# Nanobody design against an Hpt domain-containing protein

The target is an Hpt domain-containing protein from a Halieaceae bacterium.

Target sequence: MPLVRAELLGRLKSMQTTPLPIDFAALTELMGGNHDGVCSLLEMFVSELLADLTASTIAIEANDRTTLQQIAHRLKGTSANLTALMLSATASELEQSCKEADDPQLLASHQKMIEQGTRLREAIAHWLDSASPTNESETDLSS

Starting nanobody (VHH), numbered sequentially like the target: EVQLVESGGGVVQPGGSLRLSCVASRIDTGDWIMAWYRQTPGNQRDWLATINHRGKTAYADSVKGRFTVSRDNAKNTVYLQMNSLRPEDTALYYCRDFVDGYWGQGTLVTVSS

In silico complex, binder last:
């Protein structure tokens, strides 16, 4: 029993060396240790993130590089300030691609941002469910 | 460069009201999340309220029902309406933008009889 527990903890620690898409501890410090503030901020941000990812897909399908650039710029800044540096990096790449890239490169950059945005939404959903353990049924890992 | 300027602080009696303003000179308020904080000497800044670009809001329990955050995108301004003020609300009040991560210089609110 102790050996199995130690081995499991070792495997979990190894998996946690993969970068998380957001630093929840740093965000909690930013909110002065106010856990409810962190939850409210993250819920508000997820709503913004979903809207922007949807709008970016509409913009790229319409060949609207101006709108796509504006969305990418907003996501770059907001995600960086919320410690979501992987999304911020892909949003920065997409913003630059709107200015300089051909259509295949633009599409590839957009897909990278969608992947990081989806990964971020999932990480936030998991964290919020852990912060409210009385409501397990609201944790939806599909998408 | 981004500048956030808070104003509207002053001296008010318990039970009184004040309206704080935070003006952003270079930020499109439609693209940002803004928050209000307050600080007493020797303590960390306490989060009070947040508003997103669509007007959705969240509040700390200590101010819920008494404080209201709002925005006027045409003026690049976010407001904090503070009602039913108490002596413990005495603090330096700051706004913060989450796009660039800057803080304003603060505006002092004093609640005393």
């Amino acid at each position: 029993m102790p050996l199995v527990r130690a081995e499991l903890l070792g495997r979990l620690k190894s998996m946690q060396t993969t970068p998380l898409p957001i630093d929840f501890a740093a965000l909690t410090e930013l909110m002065g240790g106010n856990h409810d503030g962190v939850c409210s901020l993250l819920e508000m941000f997820v709503s913004e993130l979903l809207a922007d990812l949807t709008a970016s897909t509409i913009a790229i399908e319409a060949n609207d590089r101006t709108t796509l650039q504006q969305i990418a710029h907003r996501l770059k800044g907001t995600s960086a300030n919320l410690t979501a540096l992987m999304l911020s990096a892909t949003a920065s790449e997409l913003e630059q691609s709107c200015k300089e890239a051909d259509d295949p490169q633009l599409l590839a950059s957009h897909q990278k941002m969608i992947e990081q945005g989806t990964r971020l939404r999932e990480a936030i959903a998991h964290w919020l469910d852990s912060a409210s353990p009385t409501n397990e049924s609201e944790t939806d890992l599909s998408s | 460069e981004v500048q956030l300027v808070e104003s509207g602080g002053g001296v008010v009696q318990p039970g009184g009201s004040l309206r704080l303003s935070c003006v952003a000179s270079r930020i499109d308020t439609g693209d940002w999340i803004m928050a209000w904080y307050r600080q007493t000497p020797g303590n960390q800044r306490d989060w009070l309220a947040t508003i997103n670009h669509r007007g959705k809001t969240a509040y700390a329990d200590s101010v819920k029902g008494r404080f209201t955050v709002s925005r006027d995108n045409a003026k690049n301004t976010v407001y904090l309406q503070m009602n039913s003020l108490r002596p413990e609300d005495t603090a330096l009040y700051y706004c913060r933008d989450f796009v660039d991560g800057y803080w304003g210089q603060g505006t002092l609110v004093t609640v005393s009889s």

However plausible they look, all structures and binding effects here are computed predictions, not measurements.

## T57G and D100N

Relative to the starting design, the first incumbent, T57G with D100N is predicted to be detrimental to binding. T57 in CDR2 only grazes target M44, and D100 in CDR3 only grazes target N81. The mutant has no reliable pose, and such faint contacts do not explain the loss. Both changes are dropped.

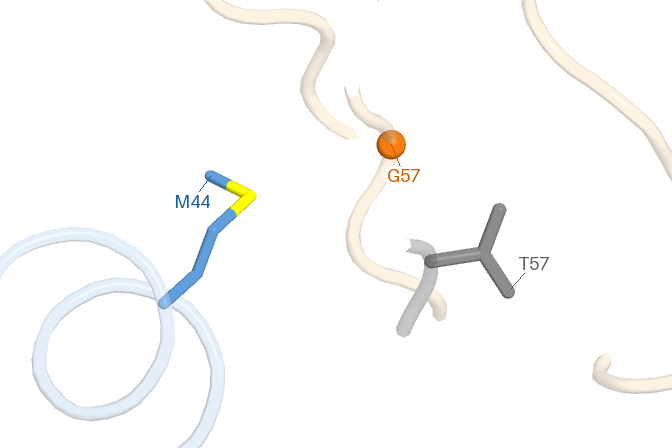
T57G near target M44, with the old side chain in gray, the new residue in orange and the target in blue. The close-ups each come from a single predicted structure, whose polar contacts are dashed; the text goes by what most predictions agree on, which may be fewer bonds.

## T57G

With the incumbent as the baseline, T57G alone lowers predicted affinity. Again the binder cannot be placed with confidence. Threonine has little contact with target M44 to lose, so the cost may come from glycine loosening the CDR2 backbone in this sequence. The incumbent stays.

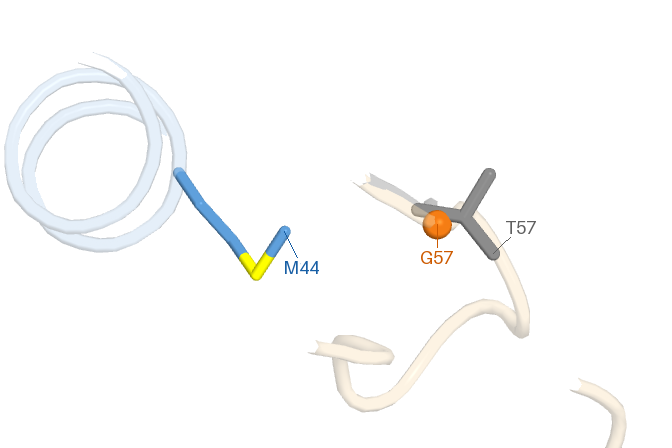
T57G near target M44, with the mutant laid onto the earlier pose.

## T57G and A58V

T57G with A58V is a predicted improvement. In CDR2, A58 only brushes target S40 and M44, whereas V58 rests against target M31 and G37. G57 has no stable contact. The pose shifts: binder F98 trades target N81 for L30, binder W47 leaves target G37, and binder D61 moves away from the like charge of target D36.

Since T57G alone fares worse, the rescue belongs to A58V. Its larger, branched side chain may add nonpolar contact and steady the backbone beside the glycine. Both changes carry forward.

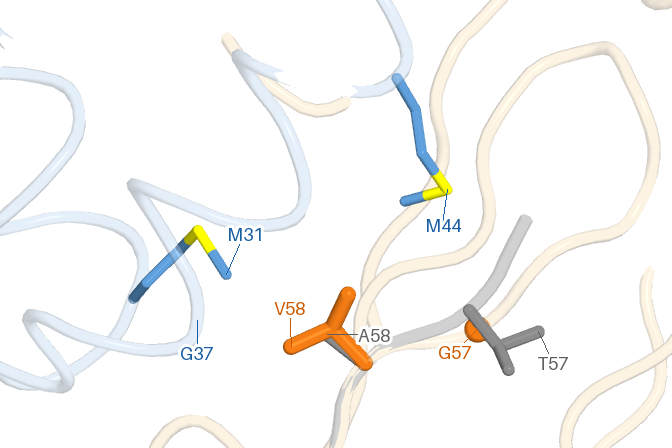
A58V and T57G with target M31, G37 and M44, the old binder laid onto the new pose.

## T50R and F98M

T50R with F98M is modelled as a far worse binder. F98 in CDR3 sits among target L27, L30, M31, L41 and L82, while T50 in CDR2 skims target M31 and L41. The mutant yields no dependable pose. A bulky charge beside this hydrophobic patch and the loss of a rigid ring within it could each be responsible. Neither change is kept.

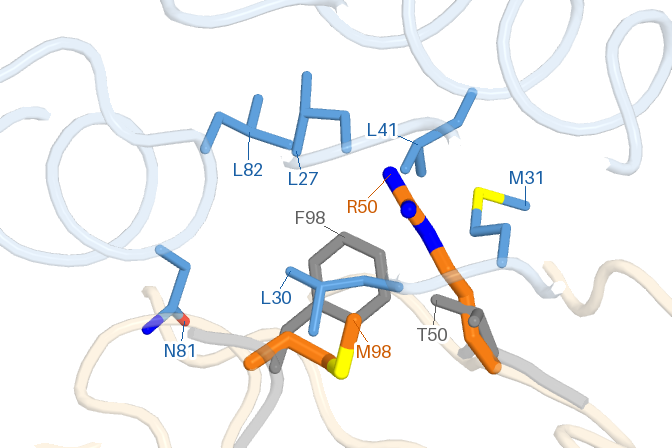
F98M and T50R laid onto the earlier pose, with target L27, L30, M31, L41, N81 and L82.

## K56R

In terms of binding, K56R is expected to make the design inferior to the incumbent. This CDR2 position keeps its contact with target M44 and adds a salt bridge to target E48. Binder N52 gains a hydrogen bond to that glutamate, binder I33 reaches target T78, and binder V58 moves from target M31 and G37 to S40. These mostly favorable contacts do not explain the outcome. K56 stays.

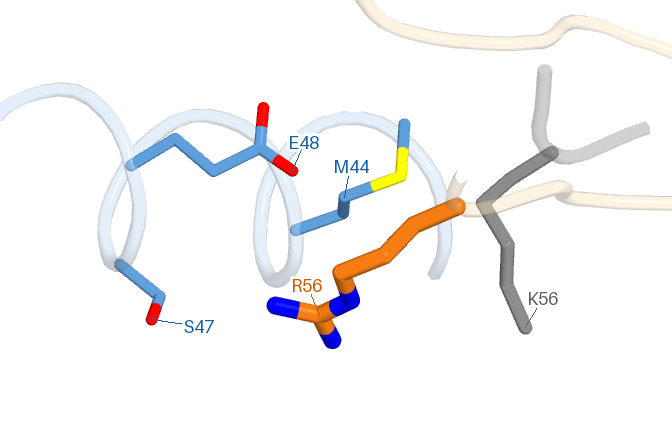
K56R with target M44, S47 and E48.

## I33Y

Relative to the incumbent, I33Y is predicted to benefit binding. I33 in CDR1 lies against target N81 and L82. Y33 keeps the backbone hydrogen bond to target N81 and spreads across target L41, F45, T78 and L82. The ring probably fills a largely nonpolar space between helices that isoleucine cannot span.

Binder W47, N52 and H53 also pick up target G37, M44 and E48, respectively, while binder V58 loses target M31 and G37. This mutant becomes the incumbent.

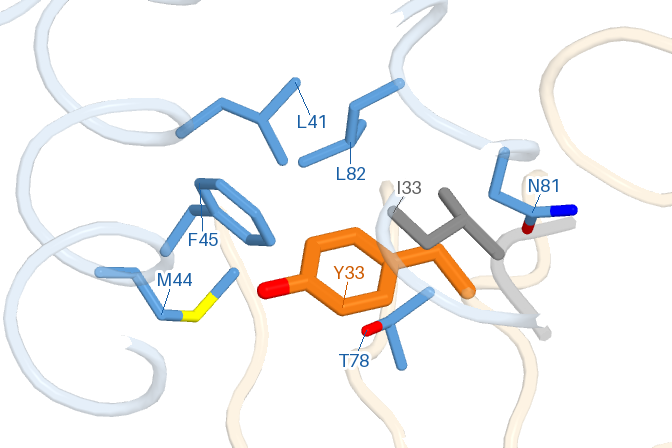
I33Y with target L41, M44, F45, T78, N81 and L82.

## N52S and V99S

Against the incumbent, N52S with V99S raises computed affinity. In CDR2, S52 retains the contact with target M44 and adds a hydrogen bond to target E48. Binder Y33 now bonds to that glutamate too, while binder R54 loses its salt bridge to it. In CDR3, V99 touches target N81, L82 and T83, but S99 keeps only N81.

The two hydroxyls on target E48 are a plausible source of the gain, though neither change is tested alone. Both carry forward.

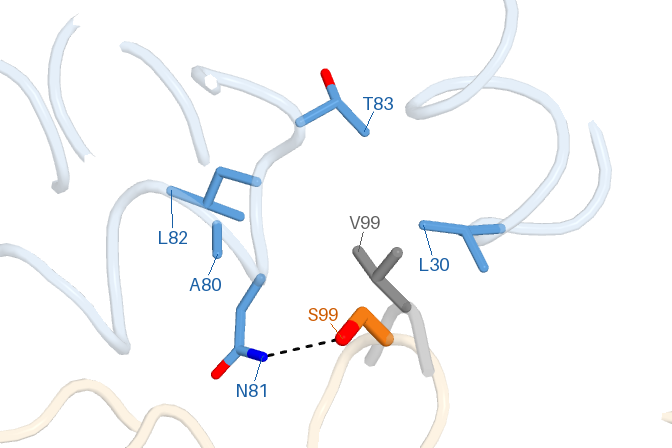
V99S with target L30, A80, N81, L82 and T83.

## G30P

G30P is predicted to be a wash. Neither glycine nor proline at this CDR1 position holds a lasting contact with the target, and the loop appears to tolerate the stiffer residue. Binder H53 gains a hydrogen bond to target R74 without evident benefit. G30 stays.

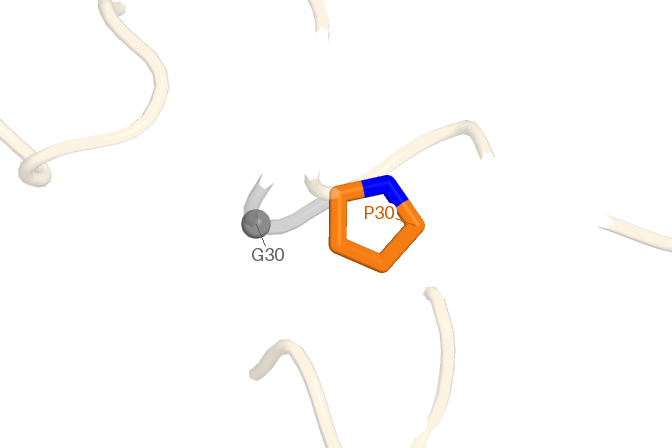
G30P, with no target residue close enough to draw.

## S52D

S52D in the binder is modelled as binding far worse. Aspartate still meets target M44 but loses serine's hydrogen bond to target E48. Binder Y33 also loses its bond to target E48 and its contact with target F45. A carboxylate beside the glutamate probably repels it and disturbs the arrangement around the tyrosine. Binder R54 regains its salt bridge to target E48, which does not compensate. S52 stays.

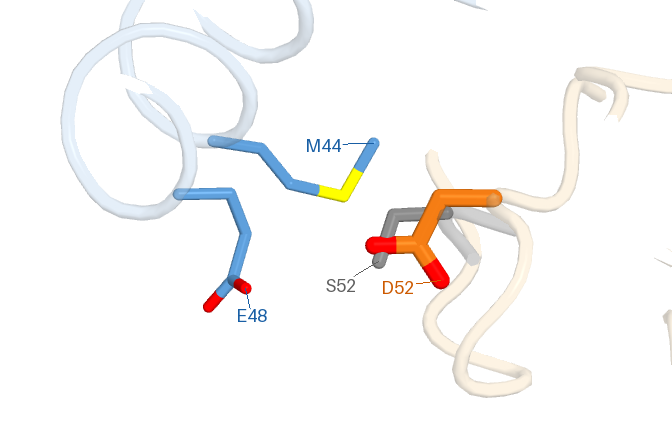
S52D with target M44 and E48.

## K56S

In terms of binding, K56S is expected to leave the design on par with the incumbent. Like lysine, serine touches target M44, and it adds a hydrogen bond to target E48. Binder D31 gains one to target H73. A long, positive side chain seems unnecessary here, but the change offers no advantage and is not kept.

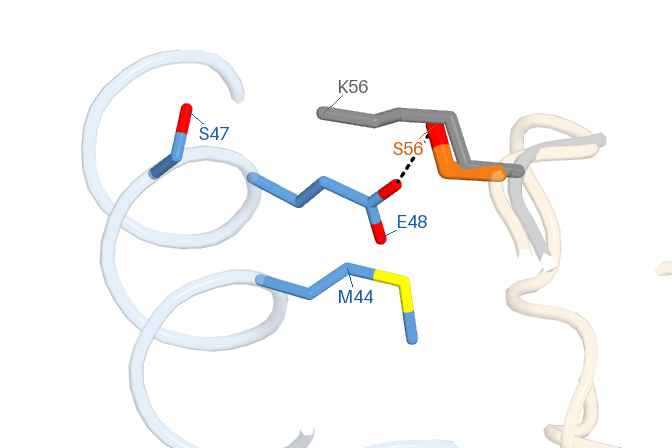
K56S with target M44, S47 and E48.

## T50S and F98L

Relative to the incumbent, T50S with F98L is predicted to harm binding. Binder T50 rests on target L41, which S50 hardly reaches. Binder F98 contacts target L27, M31, L41 and L82, whereas L98 retains only L41. Both changes remove nonpolar bulk from the same patch, a likely cause of the loss, though their shares cannot be separated. Both are dropped.

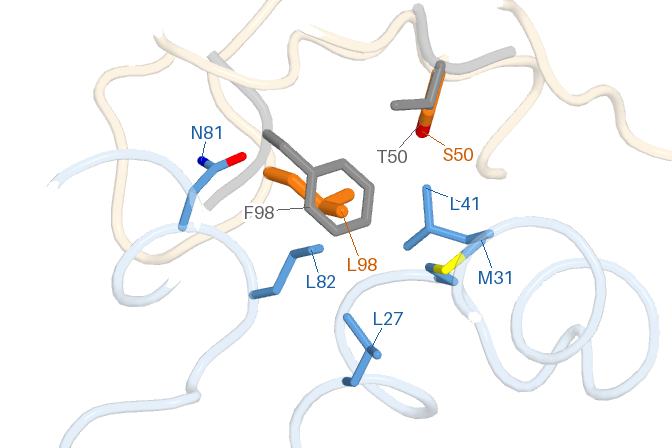
F98L and T50S with target L27, M31, L41, N81 and L82.

## S99A

S99A keeps predicted affinity at the incumbent's baseline. Alanine preserves the contact with target N81 and adds a hydrogen bond between their backbones, while binder D31 meets target R74. The serine hydroxyl appears dispensable. The incumbent is unchanged.

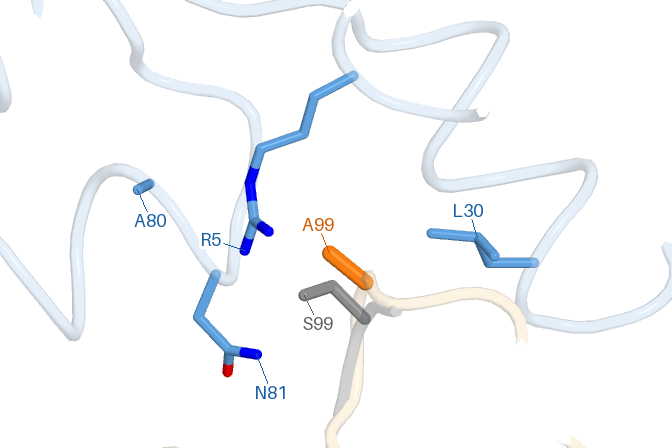
S99A with target R5, L30, A80 and N81.

## Y33R

Y33R is predicted to be a large setback. Tyrosine covers target L41, M44, F45, T78 and L82 and donates a hydrogen bond to target E48. Arginine forms a salt bridge with that glutamate but otherwise keeps only target T78. Binder W47 also loses target N34, and binder V58 loses target L41. Charge pairing apparently cannot replace the ring's hydrophobic contact. Y33 stays.

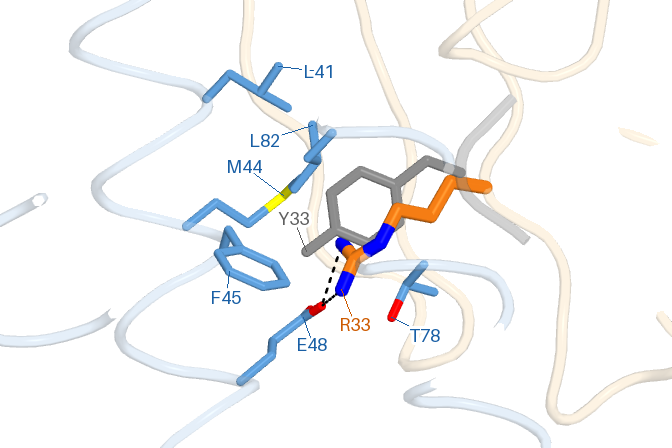
Y33R with target L41, M44, F45, E48, T78 and L82.

## Y33V

Y33V is modelled as a far worse binder. Valine touches target T78 and makes a backbone hydrogen bond to target N81, but gives up target L41, M44, F45, E48 and L82. Binder H53 gains a hydrogen bond to target R74. As with isoleucine earlier, being nonpolar seems insufficient without the ring's reach. The change is dropped.

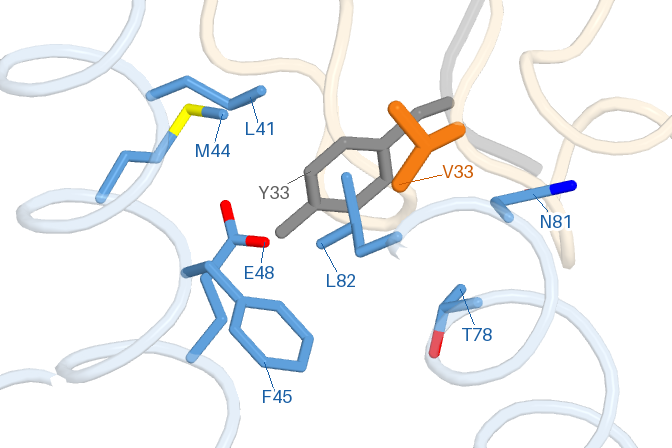
Y33V with target L41, M44, F45, E48, T78, N81 and L82.

## K56R and S99G

With K56R and S99G, the design is expected to bind about as well as the incumbent. Binder R56 lies against target M44 as lysine does, this time without a salt bridge. Binder G99 only brushes target L30 and N81, where serine sits against N81. Neither side chain looks critical in this background, although opposing effects could cancel. Neither change is kept.

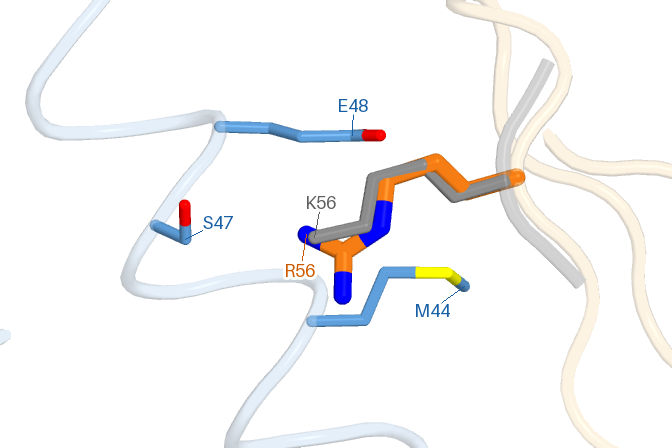
K56R with target M44, S47 and E48.

## Y33E

Relative to the incumbent, Y33E is predicted to be severely detrimental to binding. Of tyrosine's contacts, glutamate retains only target T78. It probably leaves the hydrophobic surface uncovered while bringing a like charge toward target E48. New hydrogen bonds from binder H53 to target R74 and from the binder S99 backbone to target N81 do not offset this. The incumbent stays.

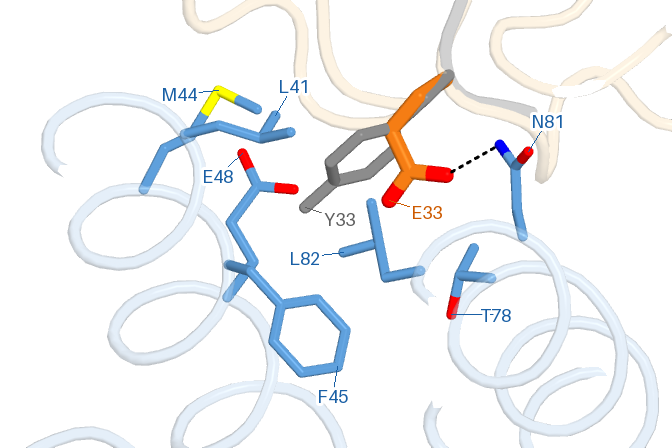
Y33E with target L41, M44, F45, E48, T78, N81 and L82.

## Final design: I33Y, N52S, T57G, A58V and V99S

The best design is the incumbent established by N52S and V99S. It is predicted to bind far better than the start, and its interface is modelled with confidence.

Final sequence: EVQLVESGGGVVQPGGSLRLSCVASRIDTGDWYMAWYRQTPGNQRDWLATISHRGKGVYADSVKGRFTVSRDNAKNTVYLQMNSLRPEDTALYYCRDFSDGYWGQGTLVTVSS

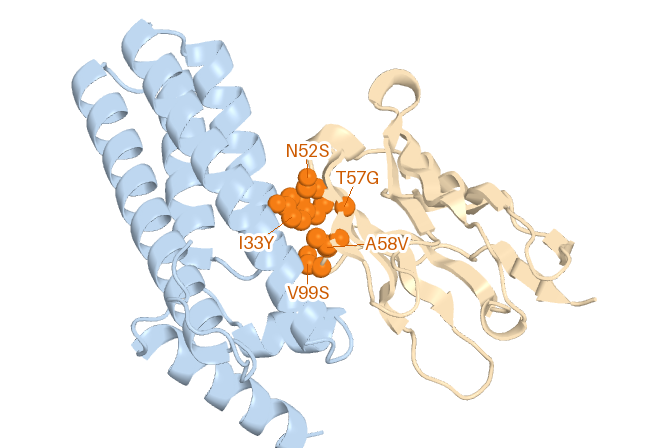
The final complex, with the target in pale blue, the binder in pale orange and the side chains that differ from the start as orange spheres.

## What the predictions favor

The predictions favor aromatic rings on the target's hydrophobic helical face. Binder Y33 covers target L41, M44, F45, T78 and L82, and isoleucine, valine, arginine and glutamate all do worse there. Binder F98 covers target L27, M31, L41 and L82, with T50 also on target L41. Those two are only changed together, so the evidence supports keeping them as a pair.

Around target E48, the favored partners are the neutral hydroxyls of binder Y33 and S52, with binder H53 and R54 engaging target D52. Beside binder G57, valine is favored over alanine at 58, where it ends up against target S40, L41 and M44. Framework Y37 and W47 also contact the target but are untested, as is binder D61, which again lies near the like charge of target D36.

In the final background, binder positions 30, 56 and 99 tolerate the changes tried. The predictions disfavor an acid at binder 52, glycine at 57 without valine at 58, and any trade of the ring at 33 for a short or charged side chain, even one that makes a salt bridge.